Biochemist: The target is a Knr4/Smi1-like domain-containing protein from Pseudomonadota, possibly just one domain of it: MDSMNIEALKQILQSWINEGYAEGELSVEPEWYVLWHPEEIEEINRDYQLPEYAPGFLTFGGNGGGELLVVNDVGEVFYLPSIGMAPDTAIKIASNLQEFKEYMQ

The starting binder is this nanobody: EVQLVESGGGVVQPGGSLRLSCAASGFIARVIEQYWYRQAAGIERELIASISYRGKAEYADSVKGRFTISRDNSENTMYLQMNSLRAEDTGLYYCVKFIREDDESTRLKSVWGQGTLVTVSS

In silico complex, binder last:
Amino acid sequence: MDSMNIEALKQILQSWINEGYAEGELSVEPEWYVLWHPEEIEEINRDYQLPEYAPGFLTFGGNGGGELLVVNDVGEVFYLPSIGMAPDTAIKIASNLQEFKEYMQ
Amino acid sequence: EVQLVESGGGVVQPGGSLRLSCAASGFIARVIEQYWYRQAAGIERELIASISYRGKAEYADSVKGRFTISRDNSENTMYLQMNSLRAEDTGLYYCVKFIREDDESTRLKSVWGQGTLVTVSS
């Protein structure tokens, strides 16, 4: 699996949920996380219009404060605003989802 | 089951004001985020305002300074105050909430209203 896609993301999210992660503090900006459920990822990405406004990104969570946690097609992790969303608004916070997992409390 | 009902749409002249309401029915264990979208005929819908569960509001540049999102937690109602309306604000306005319906589920659910029509014409 050389790229991040929706099915890989669902499996990772399911694994995290099985380990007891749902929401909590992040040790980095944006300082809080709420994970989307794997069964809802496709709908949530469509509802936030990521294919239109941030192509190449998939949202897997949010911070409850208007920012989305997203992963790009090579597995790098960012946050970006839900309103005014564009690829250049993304701020990198981890090189991959396993590194991001270390920030979740 | 949670349902959202928008109200307050109507016909108004340019420069006028309208206040939209979004009332929820049914039980909501937790509201994660709440939004207003709008859609003009033949155009992709636009996310124009959000309010977080902590009360932080954000706005699209197209409405910033003219629209204000708010909520009444005791009545489970969200509002959109629209001032200085322009013809380009014409469209169908939807409220959306991302919620958990019960305390024991990690599942989030997006719930959409049917929309309320706003027409700005001279």

What is the site like?

Structural biologist: It combines the target's acidic Glu23, Glu39, Glu40, Asp47 and Glu67 with its hydrophobic Trp32, Val34, Trp36 and Tyr48 and a glycine-rich loop. All structures and outcomes here are computed, with no experiment behind them. Numbering runs sequentially along each chain, without an antibody scheme, and edited residues are always the binder's.

Biochemist: What do p.Glu33Asp and p.Tyr35Phe in CDR1 do alongside p.Leu108Tyr in CDR3?

Structural biologist: The starting design has no reliable placement on the target, so its contacts are unknown. The mutant is expected to fare about the same. It cannot be placed reliably either, and the start remains the parent sequence, meaning the best design so far.

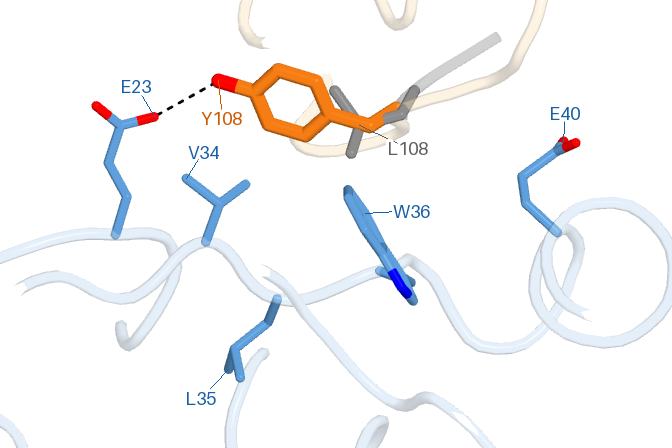
The p.Leu108Tyr edit, with the old side chain gray, the new one orange and target residues, including Val34, Trp36 and Glu40, blue. Each close-up shows one of several predicted models, with close polar atoms joined by dashes; the text counts only contacts that most of the models share.

Biochemist: What about p.Glu33Gly and p.Leu108Val, with p.Glu58Arg in CDR2?

Structural biologist: Again, the old contacts are unknown. This set is expected to help and becomes the parent sequence. Arg58 forms a salt bridge with target Glu67, while Val108 rests on target Trp36 and hydrogen-bonds through its backbone to target Glu40. Gly33 has no consistent partner. Charge matching and hydrophobic fit plausibly contribute, but no single edit can take the credit.

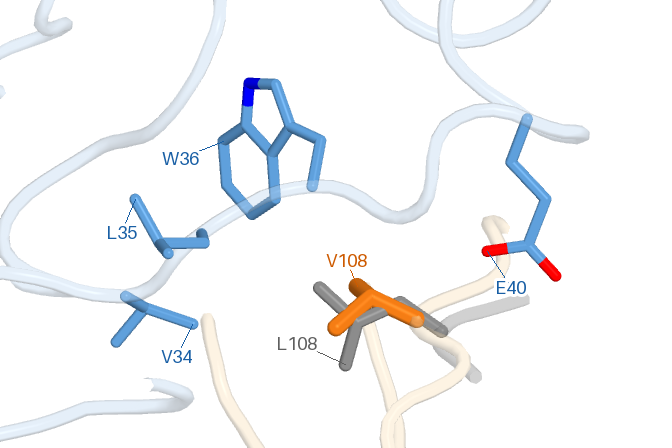
The p.Leu108Val edit beside target Val34, Trp36 and Glu40.

Biochemist: How does p.Ser110Leu in CDR3 fare?

Structural biologist: Ser110 hydrogen-bonds to target Asp47. The edit is expected to hurt and is dropped. Leucine lies against Asp47, but its side chain cannot hydrogen-bond. Other contacts rearrange, with binder Phe98 reaching target Trp36 as binder Ile32 leaves it. The new packing may not repay the lost bond.

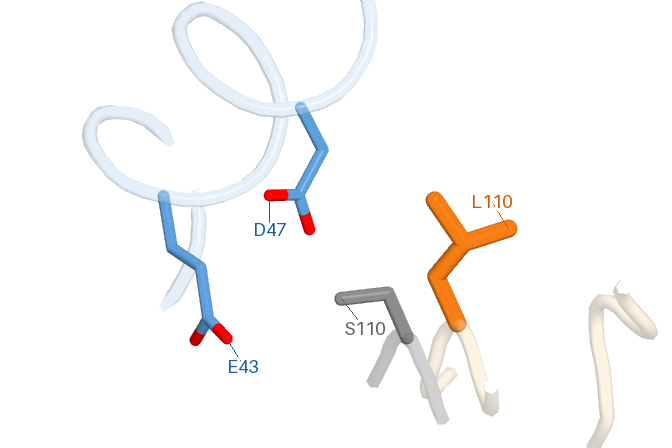
The p.Ser110Leu edit with target Glu43 and Asp47.

Biochemist: And p.Phe98Leu, also in CDR3?

Structural biologist: Phe98 sits against target Ile44 and Tyr48. Leucine is expected to hurt, so the parent sequence stands. Leu98 meets target Trp36 instead, and binder Tyr35 loses its packing against target Tyr48. Leaving that helix less covered may outweigh a new salt bridge from binder Arg107 to target Glu40.

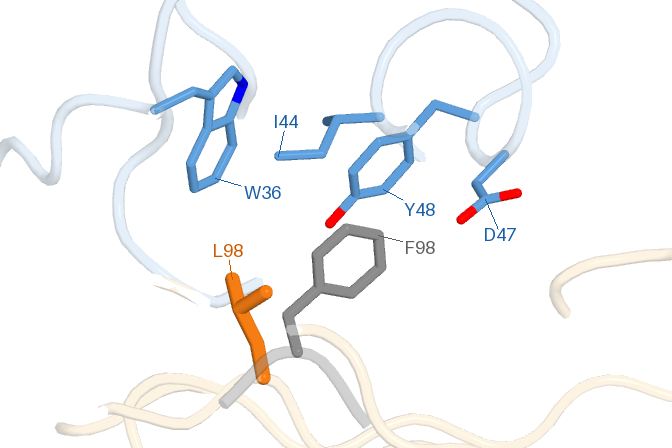
The p.Phe98Leu edit among target Trp36, Ile44 and Tyr48.

Biochemist: Suppose p.Phe98Leu, p.Lys109Arg and p.Ser110Leu come together?

Structural biologist: Phe98 and Ser110 have the contacts just described, and Lys109 grazes target Glu40. The combination is expected to help greatly, and all three edits are carried forward. Leu98 meets target Trp36, Leu110 covers target Asp47 and Tyr48, and Arg109 still only grazes Glu40. Perhaps removing phenylalanine frees Tyr48 for Leu110, which would explain why each leucine is unfavorable alone. A contribution from Arg109 cannot be excluded.

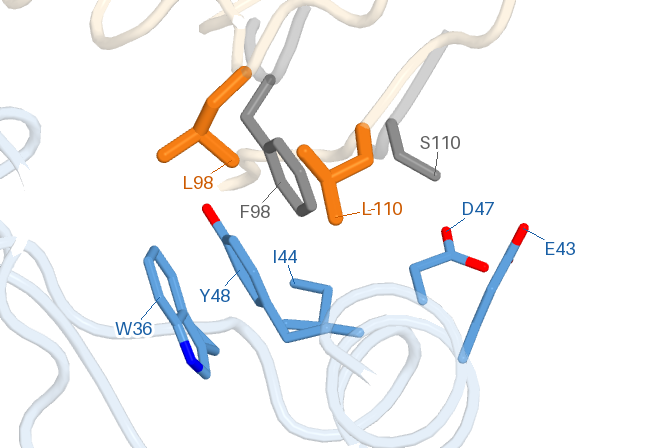
The p.Ser110Leu and p.Phe98Leu edits with target Trp36, Ile44, Asp47 and Tyr48.

Biochemist: What happens with p.Val108His?

Structural biologist: Val108 now nestles against target Val34 and Trp36. Histidine is expected to hurt badly and is not kept. It retains both partners and hydrogen-bonds to target Leu35 and Glu40, but the binder's framework Arg45 loses its hold on target Asp47, Gln49 and Tyr53. The larger ring may shift the whole nanobody.

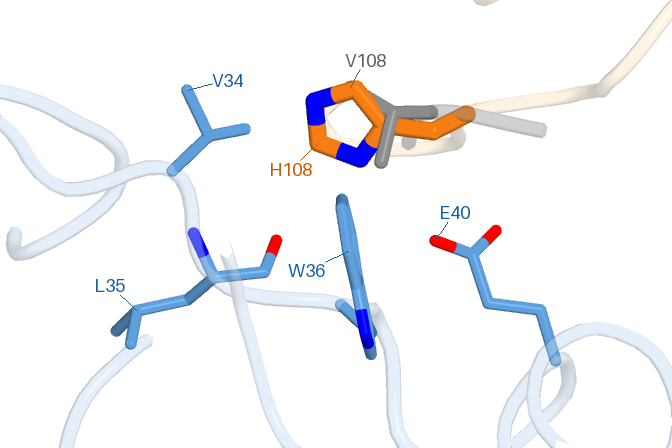
The p.Val108His edit beside target Val34, Leu35, Trp36 and Glu40.

Biochemist: Take p.Arg30Ala, p.Tyr53Asn and p.Thr106Ile, one in each CDR.

Structural biologist: Arg30 pairs with target Glu23, binder Tyr53 brushes target Gly64, and Thr106 contacts target Ile17 and Ala22. Little change is expected, and the parent sequence stays. Ala30 and Asn53 lack steady partners, while Ile106 adds target His37. Either the added packing offsets the lost salt bridge, or neither matters much.

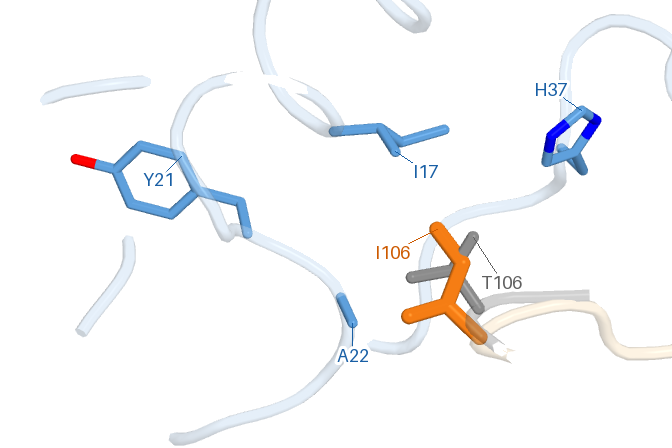
The p.Thr106Ile edit near target Ile17, Ala22 and His37.

Biochemist: What does p.Val108Arg do?

Structural biologist: It replaces the valine lying on target Val34 and Trp36. That is expected to hurt severely, so valine stays. The mutant has no dependable binding pose, probably because a long, charged side chain fits this hydrophobic spot poorly, despite the acidic residues nearby.

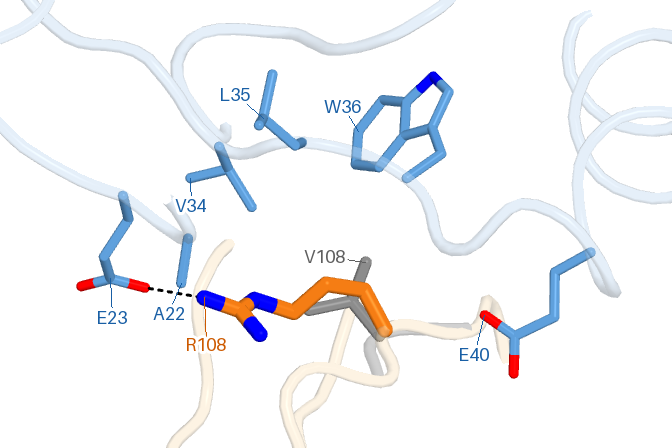
The p.Val108Arg edit with target Glu23, Val34, Trp36 and Glu40.

Biochemist: And p.Tyr53Phe in CDR2?

Structural biologist: Binder Tyr53 only skims target Gly64. Removing its hydroxyl is expected to help, and this mutant becomes the parent sequence. Phe53 settles against target Trp32, presumably because the less polar ring sits more comfortably beside the indole.

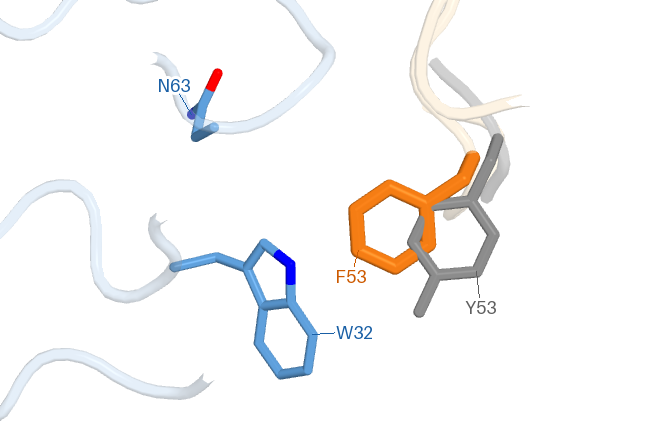
The p.Tyr53Phe edit beside target Trp32 and Asn63.

Biochemist: How about p.Arg54Asn, p.Arg58Tyr and p.Thr106Gly?

Structural biologist: Arg54 brushes target Trp32, Arg58 pairs with target Glu67, and Thr106 rests on target Ala22. The set is expected to hurt and is discarded. Tyr58 lies along target Gly65 and Gly66, while Asn54 and Gly106 make no stable contact. The missing salt bridge is a plausible cause, though the edits are not separated.

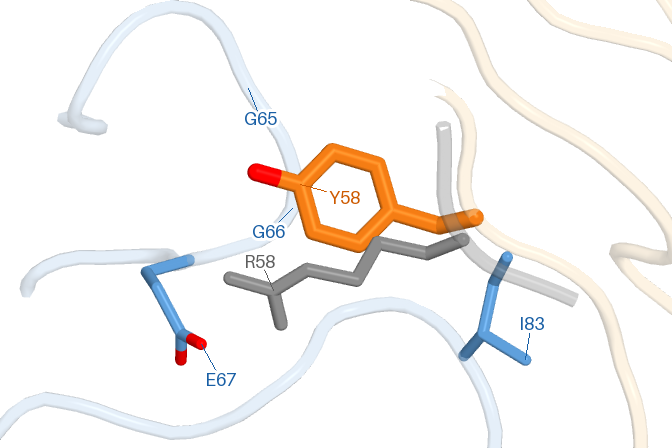
The p.Arg58Tyr edit with target Gly65, Gly66 and Glu67.

Biochemist: What follows from p.Leu110Glu?

Structural biologist: Leu110 covers target Asp47 and Tyr48. Glutamate is expected to hurt a great deal, so leucine remains. Glu110 hardly reaches Tyr48, and binder Tyr35 loses its hydrogen bond and packing with that ring. Repulsion from target Asp47 likely compounds the loss of hydrophobic cover.

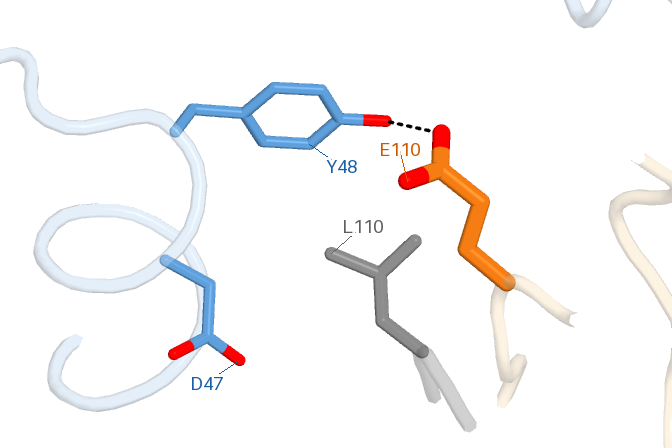
The p.Leu110Glu edit beside target Asp47 and Tyr48.

Biochemist: Consider p.Phe53Ser, p.Arg109Lys and p.Leu110Ser.

Structural biologist: Phe53 contacts target Trp32, Arg109 grazes target Glu40, and Leu110 spans target Asp47 and Tyr48. These edits are expected to hurt markedly, and none is kept. Ser53 merely brushes target Gly64, Ser110 scarcely meets Asp47, and Lys109 has no steady partner. Stripping hydrophobic packing from separate patches at once probably explains it.

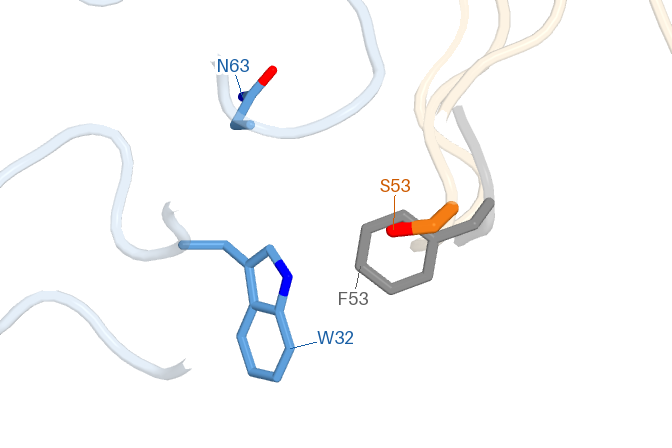
The p.Phe53Ser edit near target Trp32 and Asn63.

Biochemist: And p.Leu110Val?

Structural biologist: The leucine lies across target Asp47 and Tyr48. Shortening it is expected to hurt sharply, leaving the parent sequence unchanged. The nanobody can no longer be placed with confidence. Hydrophobicity alone seems insufficient, and leucine's reach or shape may be what counts.

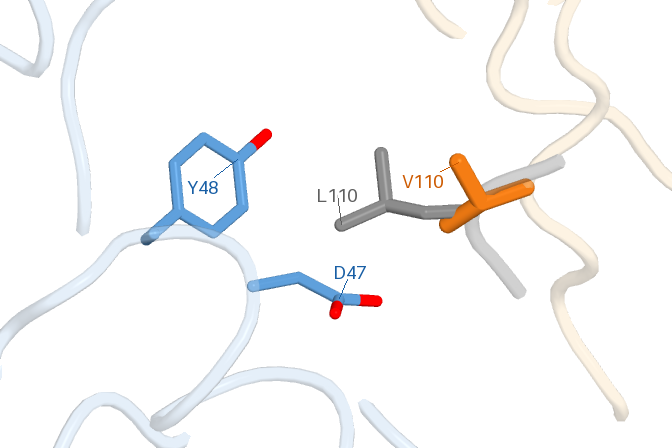
The p.Leu110Val edit with target Asp47 and Tyr48.

Biochemist: What of p.Arg30Asn, p.Tyr35Val and p.Val108Ser?

Structural biologist: Arg30 forms a salt bridge with target Glu23, Tyr35 leans on and hydrogen-bonds to target Tyr48, and Val108 contacts target Val34 and Trp36. Together the edits are expected to hurt heavily and are dropped. No trustworthy pose remains, so contacts cannot show which loss matters most.

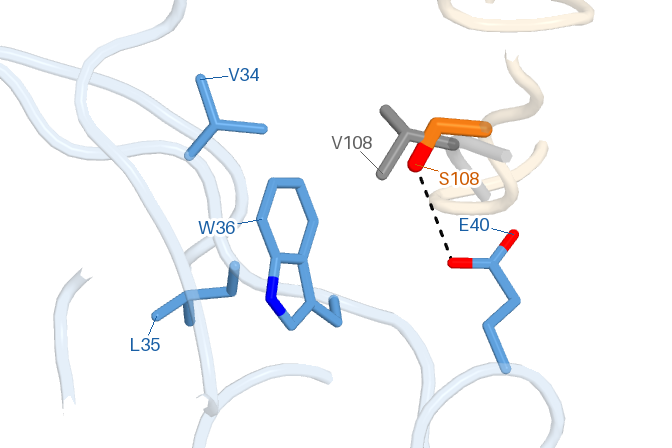
The p.Val108Ser edit beside target Val34, Trp36 and Glu40.

Biochemist: How does p.Val108Asp compare with the parent sequence?

Structural biologist: Valine offers target Val34 and Trp36 a nonpolar surface. Aspartate is expected to hurt greatly and is rejected. It makes only glancing contacts around target Trp36 and Glu40, and binder Arg100 loses its salt bridge to target Glu23. A carboxylate is probably costly to bury here, especially near another acid.

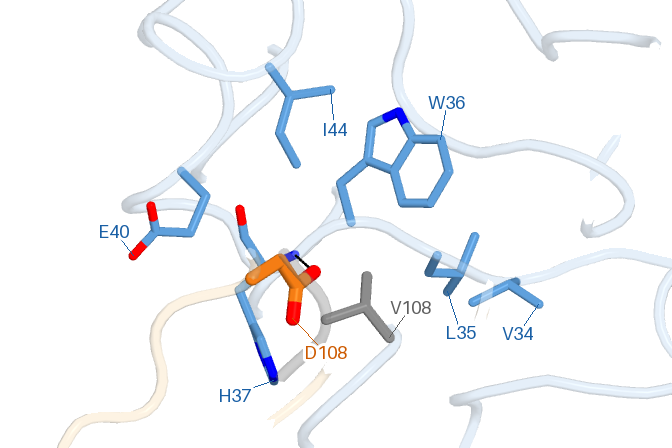
The p.Val108Asp edit among target Val34, Trp36, His37 and Glu40.

Biochemist: What about p.Tyr35Gln, p.Ser52Gln and p.Arg107Ala?

Structural biologist: Tyr35 engages target Tyr48, Ser52 skims target Gly64 and Gly65, and Arg107 lies on target His37 while pairing with target Glu39 and Glu40. The trio is expected to hurt and is not adopted. Gln52 fits against those glycines and hydrogen-bonds to the backbone of target Asn63. However, Gln35 keeps only the hydrogen bond to Tyr48, and Ala107 forfeits the salt bridges. Those losses seem to outweigh the gain.

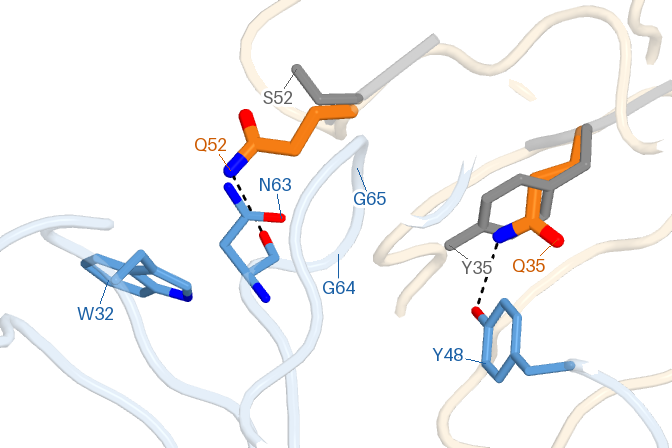
The p.Ser52Gln and p.Tyr35Gln edits with target Tyr48, Asn63, Gly64 and Gly65.

Biochemist: And p.Tyr59Leu in CDR2?

Structural biologist: Tyr59 has marginal contact with target Ile83. The edit is expected neither to help nor to hurt, so tyrosine stays. Leucine's contact is just as slight, suggesting a peripheral position.

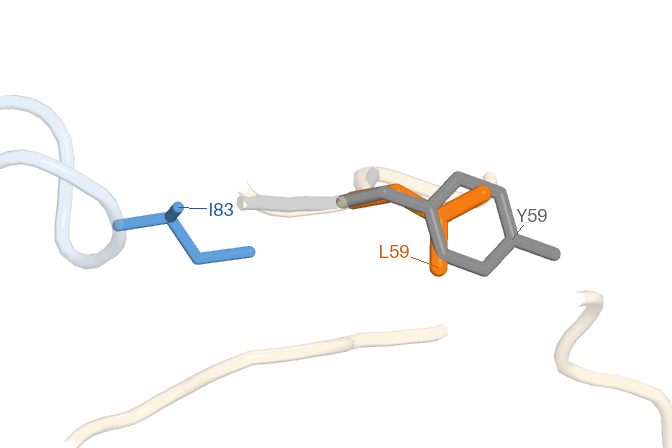
The p.Tyr59Leu edit near target Ile83.

Biochemist: What does p.Phe53Pro do?

Structural biologist: Phe53 rests against target Trp32. Proline is expected to hurt, and phenylalanine is retained. Pro53 only brushes target Gly64, which supports the idea that packing against Trp32 is useful. Proline might also reshape the loop.

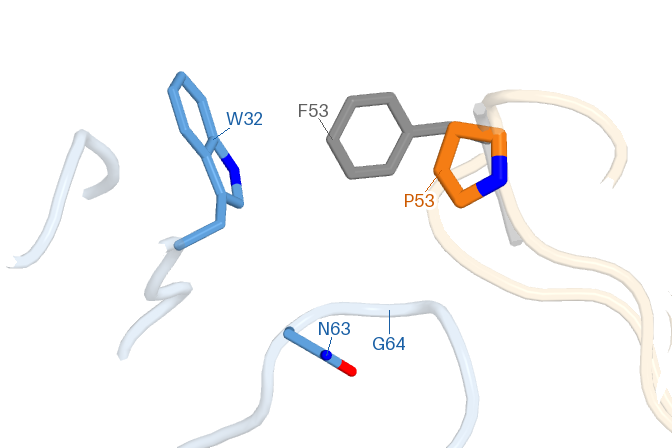
The p.Phe53Pro edit with target Trp32, Asn63 and Gly64.

Biochemist: How do p.Arg58Tyr, p.Val108Met and p.Arg109Trp fare?

Structural biologist: Arg58 pairs with target Glu67, Val108 sits on target Val34 and Trp36, and Arg109 grazes target Glu40. This combination is expected to hurt badly and is left behind. Tyr58 trades the salt bridge for hydrogen bonds and packing around the target's glycine-rich loop, Met108 keeps valine's partners, and Trp109 hardly engages. Elsewhere, binder Trp112 loses its hydrogen bond to target Asp47, as does binder Arg45 to target Tyr53. Added bulk may displace the binder, but the contacts single out no edit.

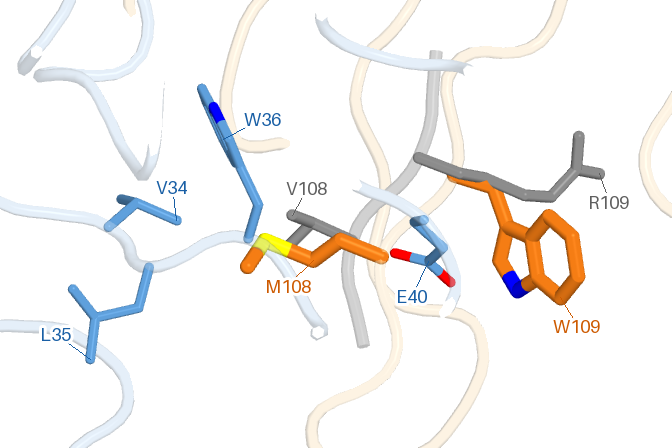
The p.Val108Met and p.Arg109Trp edits beside target Val34, Trp36 and Glu40.

Biochemist: Which design is best overall?

Structural biologist: The one carrying p.Glu33Gly, p.Tyr53Phe, p.Glu58Arg, p.Phe98Leu, p.Leu108Val, p.Lys109Arg and p.Ser110Leu. Its interface is confidently modelled, and it is predicted to be far better than the start: EVQLVESGGGVVQPGGSLRLSCAASGFIARVIGQYWYRQAAGIERELIASISFRGKARYADSVKGRFTISRDNSENTMYLQMNSLRAEDTGLYYCVKLIREDDESTRVRLVWGQGTLVTVSS

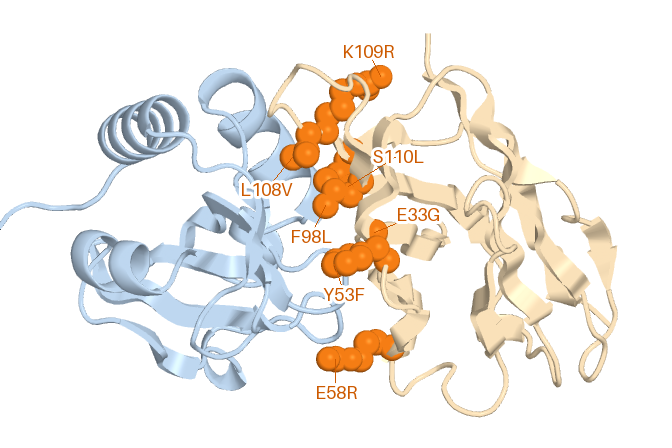
The whole complex, with the target pale blue, the binder pale orange and side chains differing from the start as orange spheres.

Biochemist: So what does this target want from a binder?

Structural biologist: The predictions favor a closely fitted hydrophobic center in CDR3: compact Val108 on target Val34 and Trp36, Leu98 on target Trp36, and Leu110 across target Asp47 and Tyr48. The leucines are favored as a pair, in a background that includes Arg109. Aromatic rings extend the interface, with binder Phe53 on target Trp32 and binder Tyr35 on target Tyr48.

Around that center, the favored design sets arginines against acids: binder Arg58 with target Glu67, binder Arg107 with target Glu39 and Glu40, and binder Arg30 and Arg100 with target Glu23. No mutant isolates their individual worth, and Arg30 may be dispensable. The binder's framework also takes part, through Arg45 and Trp112 around target Asp47.

The predictions argue against charge or extra bulk at binder position 108, acidic or shorter replacements for Leu110, and giving up Phe53's packing. They also suggest judging the whole interface, since a new local hydrogen bond can come with larger losses elsewhere.